The target was the sulfur reduction protein DsrE from Sulfobacillus: MAKLLVLIVSGPNDPAKVKAGLGFSIVSQQSEQVDDVKICFFADGVEVLAPGAIQPFESLIHKVQELGIFTMACQLHAEQKHLDDVIRKEQPTIDLHYVGEDLVKALTEGYQFVSF

The starting binder was this nanobody: QVQLVETGGGLVQPGGSLRLSCTASGFTVIDYLMTWYRQAPGKQRELVAVIYRGDGDTNYTDSVRGRFTISRDNTKNMVYLQMNSLKPEDTAVYYCNVQGYISWGQGTQVTVSS

Predicted starting complex, target first:
């Protein structure tokens, strides 16, 4: 059975790619052919979670959370963009963390990476 | 097998305190975002508190901020919710949860009544 890690690297200025990544995560989580789905907002993708940018994606993010999809965001990139405090406050159930070791661990555990 | 068991609920007067416990098995609580949710009769389940993995930073819904404290004991693999200054509107079934787990246990009933 497949294990999937979806990297959202596109920011809110490319909403089609962001929506595609979230939508694929949802479809994959509901598939009997996929054992696990993880999402990581990475690089410019962390900007999606900011209060002024999140609105086009809110229904998809709510669905991701309703399905229990493990969803993390890179704390380092959020700090570099000065978004870490507001993301933690406004998106409390997104796991904002230093994710480098998590991504390496996912590779060693056989997760297939797909970036958007 | 992931398993979460909530205990510590009960009947308490307004202004009182309770401490809820969540016993976790099948995973290590420090490695995951852990949450408390509650569901009052006829209402949707709502977020109460979050404890983030690693250094244990926390967050709370506005209605409980300053009154409730989420914490964990990594040696016992447990998560706690200390509830102070309880109000009738805190009456609900309380559930702990781990990110990536879609099943809910039985929860623990908290009733705040004069």
């Amino acid at each position: 059975m497949a294990k999937l890690l979806v990297l959202i690297v596109s920011g809110p200025n490319d909403p089609a790619k962001v929506k595609a990544g979230l939508g694929f995560s949802i479809v994959s989580q509901q598939s009997e052919q996929v054992d696990d789905v993880k999402i990581c907002f990475f690089a410019d993708g962390v900007e999606v979670l900011a209060p002024g940018a999140i609105q086009p994606f809110e229904s998809l993010i709510h669905k991701v959370q309703e399905l229990g999809i493990f969803t993390m965001a890179c704390q380092l990139h959020a700090e570099q963009k000065h978004l870490d405090d507001v993301i933690r406050k406004e998106q409390p159930t997104i796991d904002l963390h230093y994710v480098g070791e998590d991504l390496v661990k996912a590779l060693t555990e056989g997760y297939q990476f797909v970036s958007f | 097998q992931v398993q979460l068991v909530e205990t510590g609920g009960g009947l308490v007067q307004p202004g009182g305190s309770l401490r809820l416990s969540c016993t976790a098995s099948g995973f290590t609580v420090i490695d995951y975002l852990m949450t408390w949710y509650r569901q009052a009769p006829g209402k949707q389940r709502e977020l109460v508190a979050v404890i983030y993995r690693g250094d244990g930073d926390t967050n709370y819904t506005d209605s409980v901020r300053g009154r409730f404290t989420i914490s964990r004991d990594n040696t016992k693999n447990m998560v706690y919710l200390q509830m102070n200054s309880l109000k009738p509107e805190d009456t609900a079934v309380y559930y702990c949860n781990v990110q990536g787990y879609i099943s809910w246990g039985q929860g623990t009933q908290v009733t705040v009544s004069s």

The site took in the target's G68–F70 and Q91–I94 loops, strand residues T71, M72 and D95–H97, and helical residues including L67, R88, K89 and D102. Numbering is sequential along each chain, not by an antibody scheme. All structures and outcomes here were computed, not measured. Each variant was built on and compared with the current lead, initially the starting nanobody.

## Variant 1: N59->D

The N59->D substitution was predicted to reduce affinity sharply. In CDR2, N59 had hydrogen-bonded to the target's R88 backbone and rested against P92. The variant could not be placed reliably, perhaps because a negative charge sits poorly beside backbone carbonyls and a proline ring.

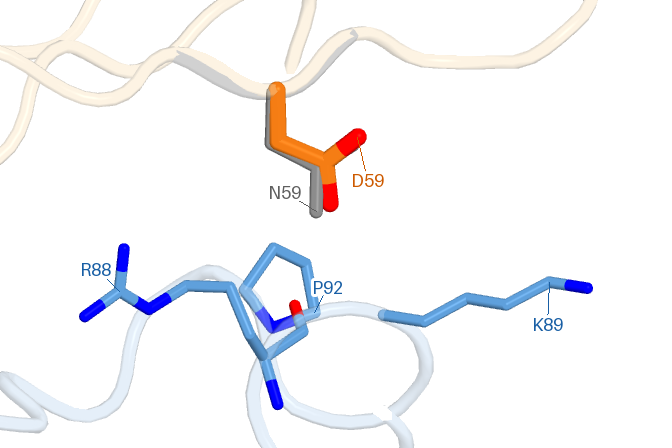
N59->D overlaid on the earlier pose near target R88, K89 and P92, with the old side chain gray, the new one orange and target residues blue. Dashes in these pictures mark polar contacts in a single prediction; a bond that most other predictions lack is treated as absent in the text.

## Variant 2: Y52->M and R53->N

Introducing Y52->M and R53->N into CDR2 greatly lowered predicted affinity and left no dependable pose. Y52 had touched the target's R88 and P92, hydrogen-bonding to the P92 backbone, while R53 formed salt bridges with target D95 and D102. Methionine lacks the hydroxyl and asparagine the charge, so either could have been responsible.

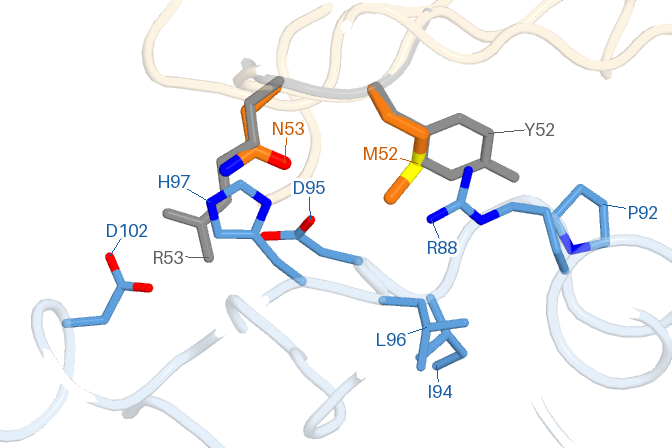
Y52->M and R53->N overlaid on the earlier pose near target R88, P92, D95 and D102.

## Variant 3: V50->S and D57->I

One would expect the variant with V50->S and D57->I to bind far more weakly than the current lead. These CDR2 mutations removed a nonpolar contact with target P92 and a salt bridge with target R88, respectively. No trustworthy complex emerged, and their effects could not be separated.

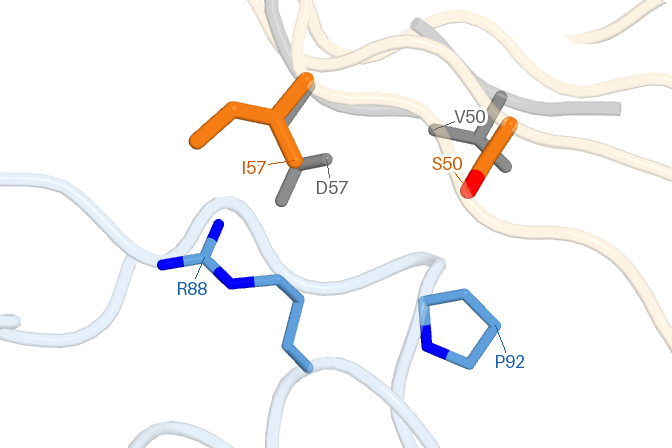
V50->S and D57->I with target R88 and P92.

## Variant 4: Y52->F and Q99->F

The Y52->F and Q99->F substitutions cut predicted affinity heavily, leaving the pose uncertain. Y52 and CDR3's Q99 had hydrogen-bonded to the target backbone at P92 and T71, respectively. Phenylalanine's side chain can make neither bond, a plausible cause at either position.

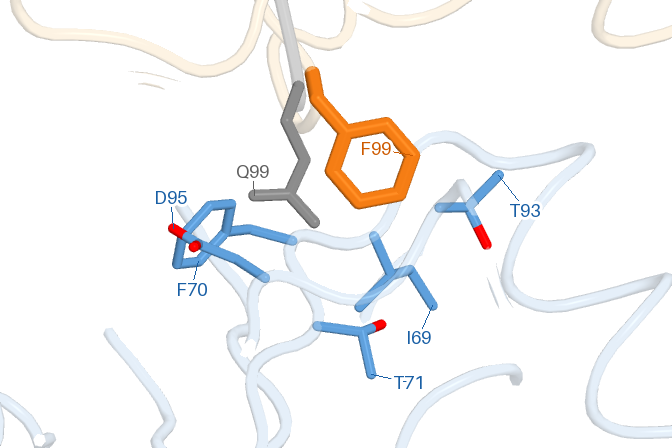
Q99->F with target F70, T71 and T93.

## Variant 5: L33->I

Introducing L33->I into CDR1 lowered predicted affinity steeply, with no reliable placement. L33 had lain against the target's T93 and D95. Isoleucine is similarly hydrophobic but branches nearer the backbone, so shape may have mattered, though the contacts don't explain so large a drop.

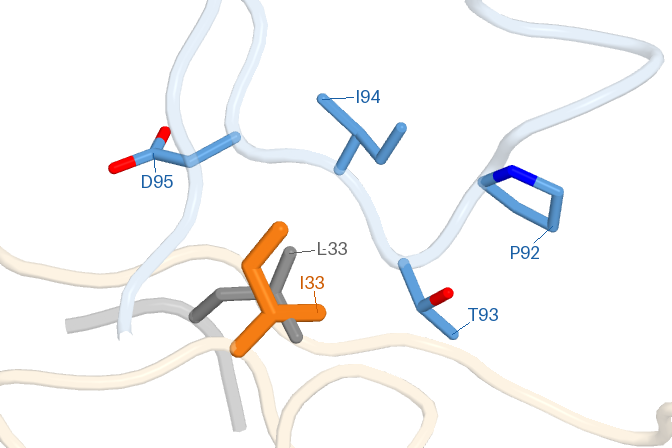
L33->I with target T93 and D95.

## Variant 6: R53->Y

The R53->Y variant would be expected to bind much more weakly, and its pose was unresolved. Besides pairing with target D95 and D102, R53 had leaned on H97. Tyrosine offers a flat surface but no positive charge, which probably suited this acidic patch poorly.

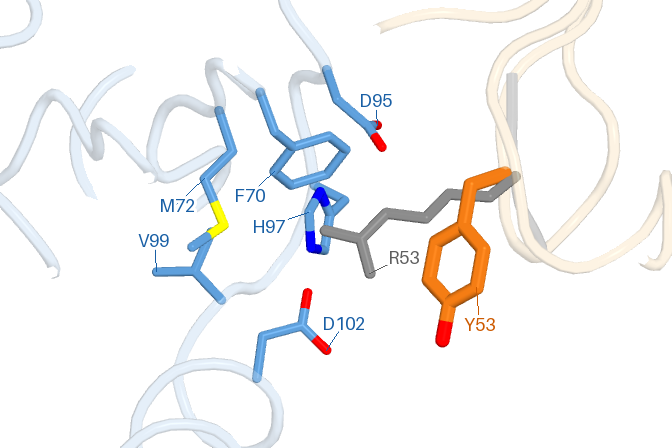
R53->Y with target D95, H97 and D102.

## Variant 7: Y52->R and I102->S

The Y52->R and I102->S substitutions enhanced predicted affinity. Where Y52 had bonded only to the P92 backbone, R52 reached the target backbone at R88, Q91, P92 and I94. Arginine's spread of hydrogen-bond donors suits exposed carbonyls, and may have outweighed repulsion from nearby R88. In CDR3, I102 had contacted target L67 and G68, whereas S102 only grazed L67. Neither mutation was isolated, and both were carried into the new lead.

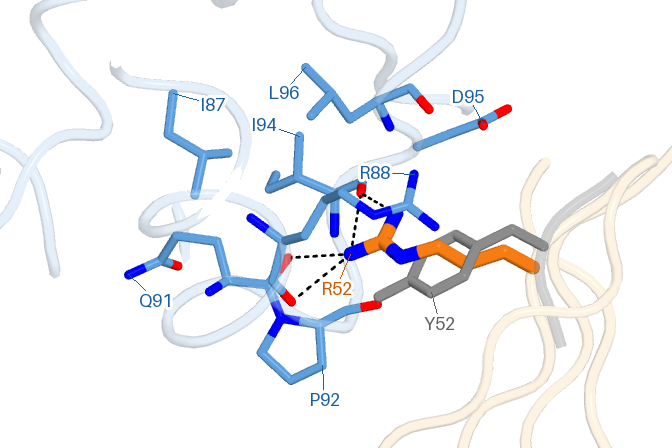
Y52->R with target R88, Q91, P92 and I94.

## Variant 8: R53->K and Q99->M

Introducing R53->K and Q99->M lowered predicted affinity drastically, and no credible pose was found. In the current lead, Q99 lay against target F70 and T71 and bonded to the T71 and T93 backbone. Methionine gave up that amide, while lysine altered the group facing the target's aspartates. Either might have hurt.

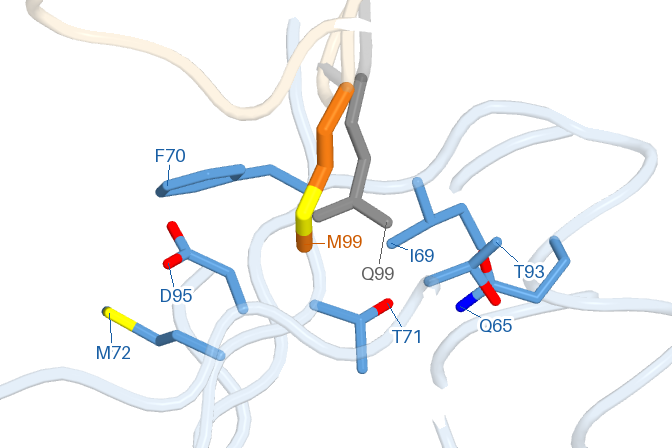
Q99->M overlaid on the earlier pose near target F70, T71 and T93.

## Variant 9: R52->F

One would expect the R52->F variant to bind far less tightly than the current lead. It could not be positioned with confidence. Phenylalanine removed the like charge beside target R88 but also R52's backbone hydrogen bonds, suggesting that this position needs a donor.

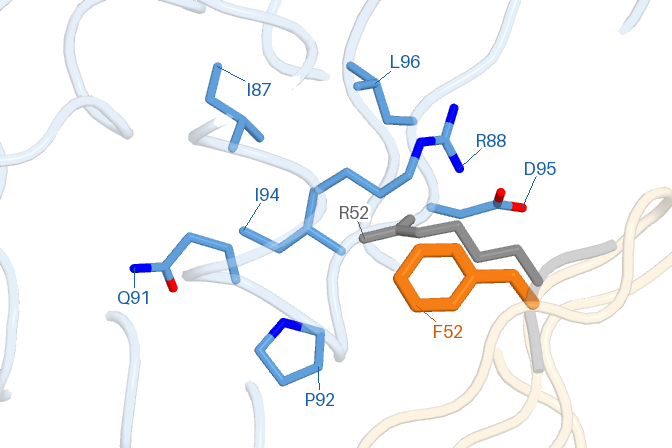
R52->F with target R88, Q91, P92 and I94.

## Variant 10: R53->K

The R53->K substitution alone greatly reduced predicted affinity, with no settled pose. Lysine kept the positive charge, so arginine's longer reach and broad, flat guanidinium were probably needed to span target D95 and D102 while lying against H97.

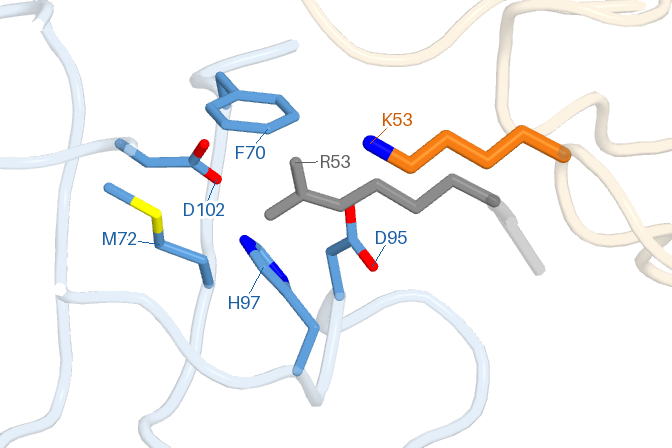
R53->K with target D95, H97 and D102.

## Variant 11: V50->F and G100->N

Introducing V50->F and G100->N lowered modelled affinity severely and left the placement unclear. V50 had touched target P92, and CDR3's G100 had made a backbone-to-backbone hydrogen bond with target G68. Phenylalanine may have crowded the proline, or replacing glycine may have strained the loop.

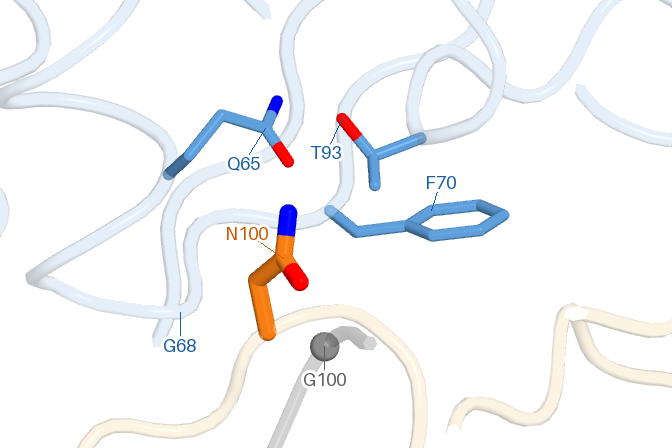
G100->N overlaid on the earlier pose near target G68 and F70.

## Variant 12: L33->T and R53->T

The variant with L33->T and R53->T would be expected to bind much less tightly, and it gave no convincing complex. Threonine offered less nonpolar surface for target T93 and D95 and could not replace R53's salt bridges. Both positions had already proved sensitive individually.

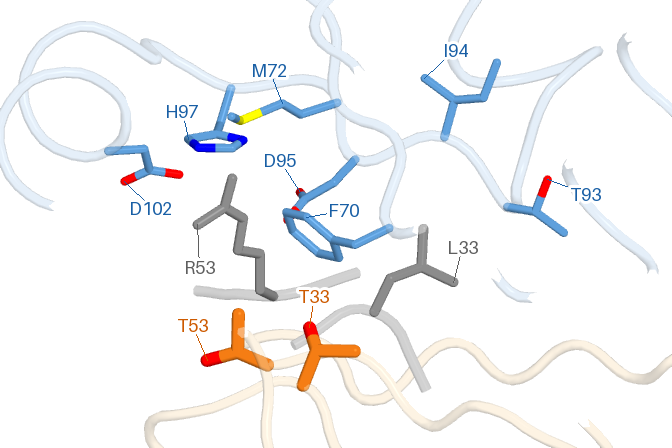
L33->T and R53->T with target T93, D95, H97 and D102.

## Variant 13: R52->Y and S102->L

The R52->Y and S102->L substitutions reduced predicted affinity. Y52 still touched target R88 and P92, but of arginine's backbone bonds it kept only the one to P92. L102 made fuller contact with target L67 than serine had. Since the design worsened anyway, the lost hydrogen bonds seemed the likelier cause.

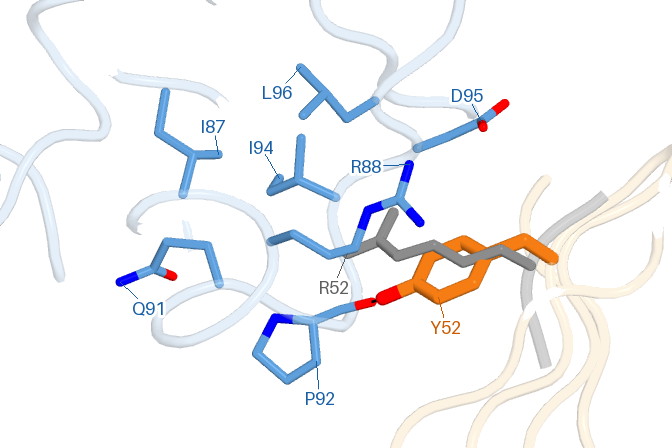
R52->Y with target R88, Q91, P92 and I94.

## Variant 14: Q99->N and S102->N

Introducing Q99->N and S102->N into CDR3 raised predicted affinity. The shorter N99 kept the bond to the target's T71 backbone but not to T93, and N102 settled more fully against L67. Binder Y101 gained a backbone-to-backbone bond with target G68, while R52 lost its bond to Q91. CDR3 may have seated better, though neither mutation could be credited alone. Both joined the lead.

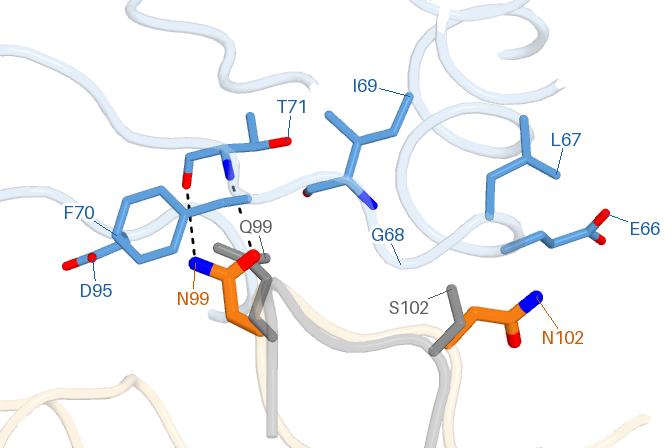
Q99->N and S102->N with target L67, G68, F70 and T71.

## Variant 15: L33->I and N59->D

One would expect the variant with L33->I and N59->D to bind far more weakly than the current lead. I33 still met target T93 and D95, but D59 lost the R88 backbone bond and only skimmed K89 and P92. Framework L47 lost contact with P92, and R52 lost its bonds to P92 and I94. Although N99 gained a bond to T93, the hold on this target loop appeared to loosen.

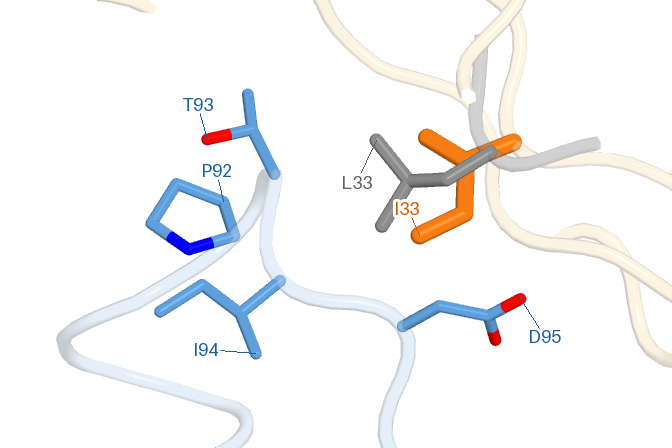
L33->I with target P92, T93, I94 and D95.

## Variant 16: Y101->N

The Y101->N substitution in CDR3 enhanced predicted affinity and was kept. Asparagine preserved the bond to target G68, which used only backbone atoms. Elsewhere, N59 lost its bond to target R88 and N102 its packing against L67, so the contacts don't explain the gain.

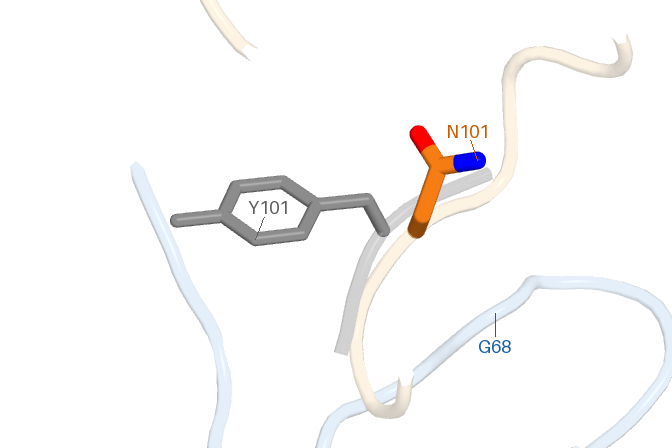
Y101->N with target G68.

## What the target wants

Variant 16 was the best overall, with a confidently modelled interface and far better predicted binding than the start. It carried Y52->R, Q99->N, Y101->N and I102->N: QVQLVETGGGLVQPGGSLRLSCTASGFTVIDYLMTWYRQAPGKQRELVAVIRRGDGDTNYTDSVRGRFTISRDNTKNMVYLQMNSLKPEDTAVYYCNVNGNNSWGQGTQVTVSS

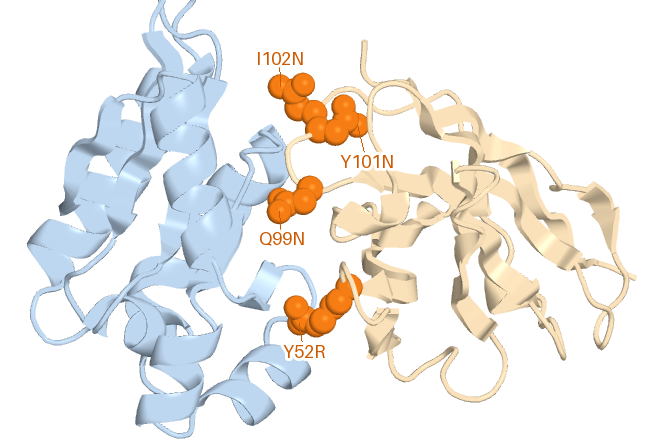
The final complex, with the target pale blue, the binder pale orange and side chains that differ from the start as orange spheres.

The predictions favor arginine at binder positions 52 and 53. R52 bonded to the target's R88, P92 and I94 backbone, and R53 bridged its D95 and D102, with binder D57 pairing with target R88 alongside. Around target P92 and T93, they favor retaining L33, L47, V50 and a neutral N59, while Y32 covers target F70. Evidence for V50 and D57 came only from paired mutations, and Y32 and L47 were never varied.

In CDR3, the predictions favor small polar residues along the target's L67–T71 stretch. N99 bonded to the T71 backbone, N101 to G68 through its own backbone, and N102 finally to the L67 backbone.

They disfavor replacing R53, even with lysine, as well as a side chain without a donor at 52, isoleucine or threonine at 33, and aspartate at 59. Hydrophobic residues at 99 and replacing G100 also look risky, though those were only tried alongside other mutations.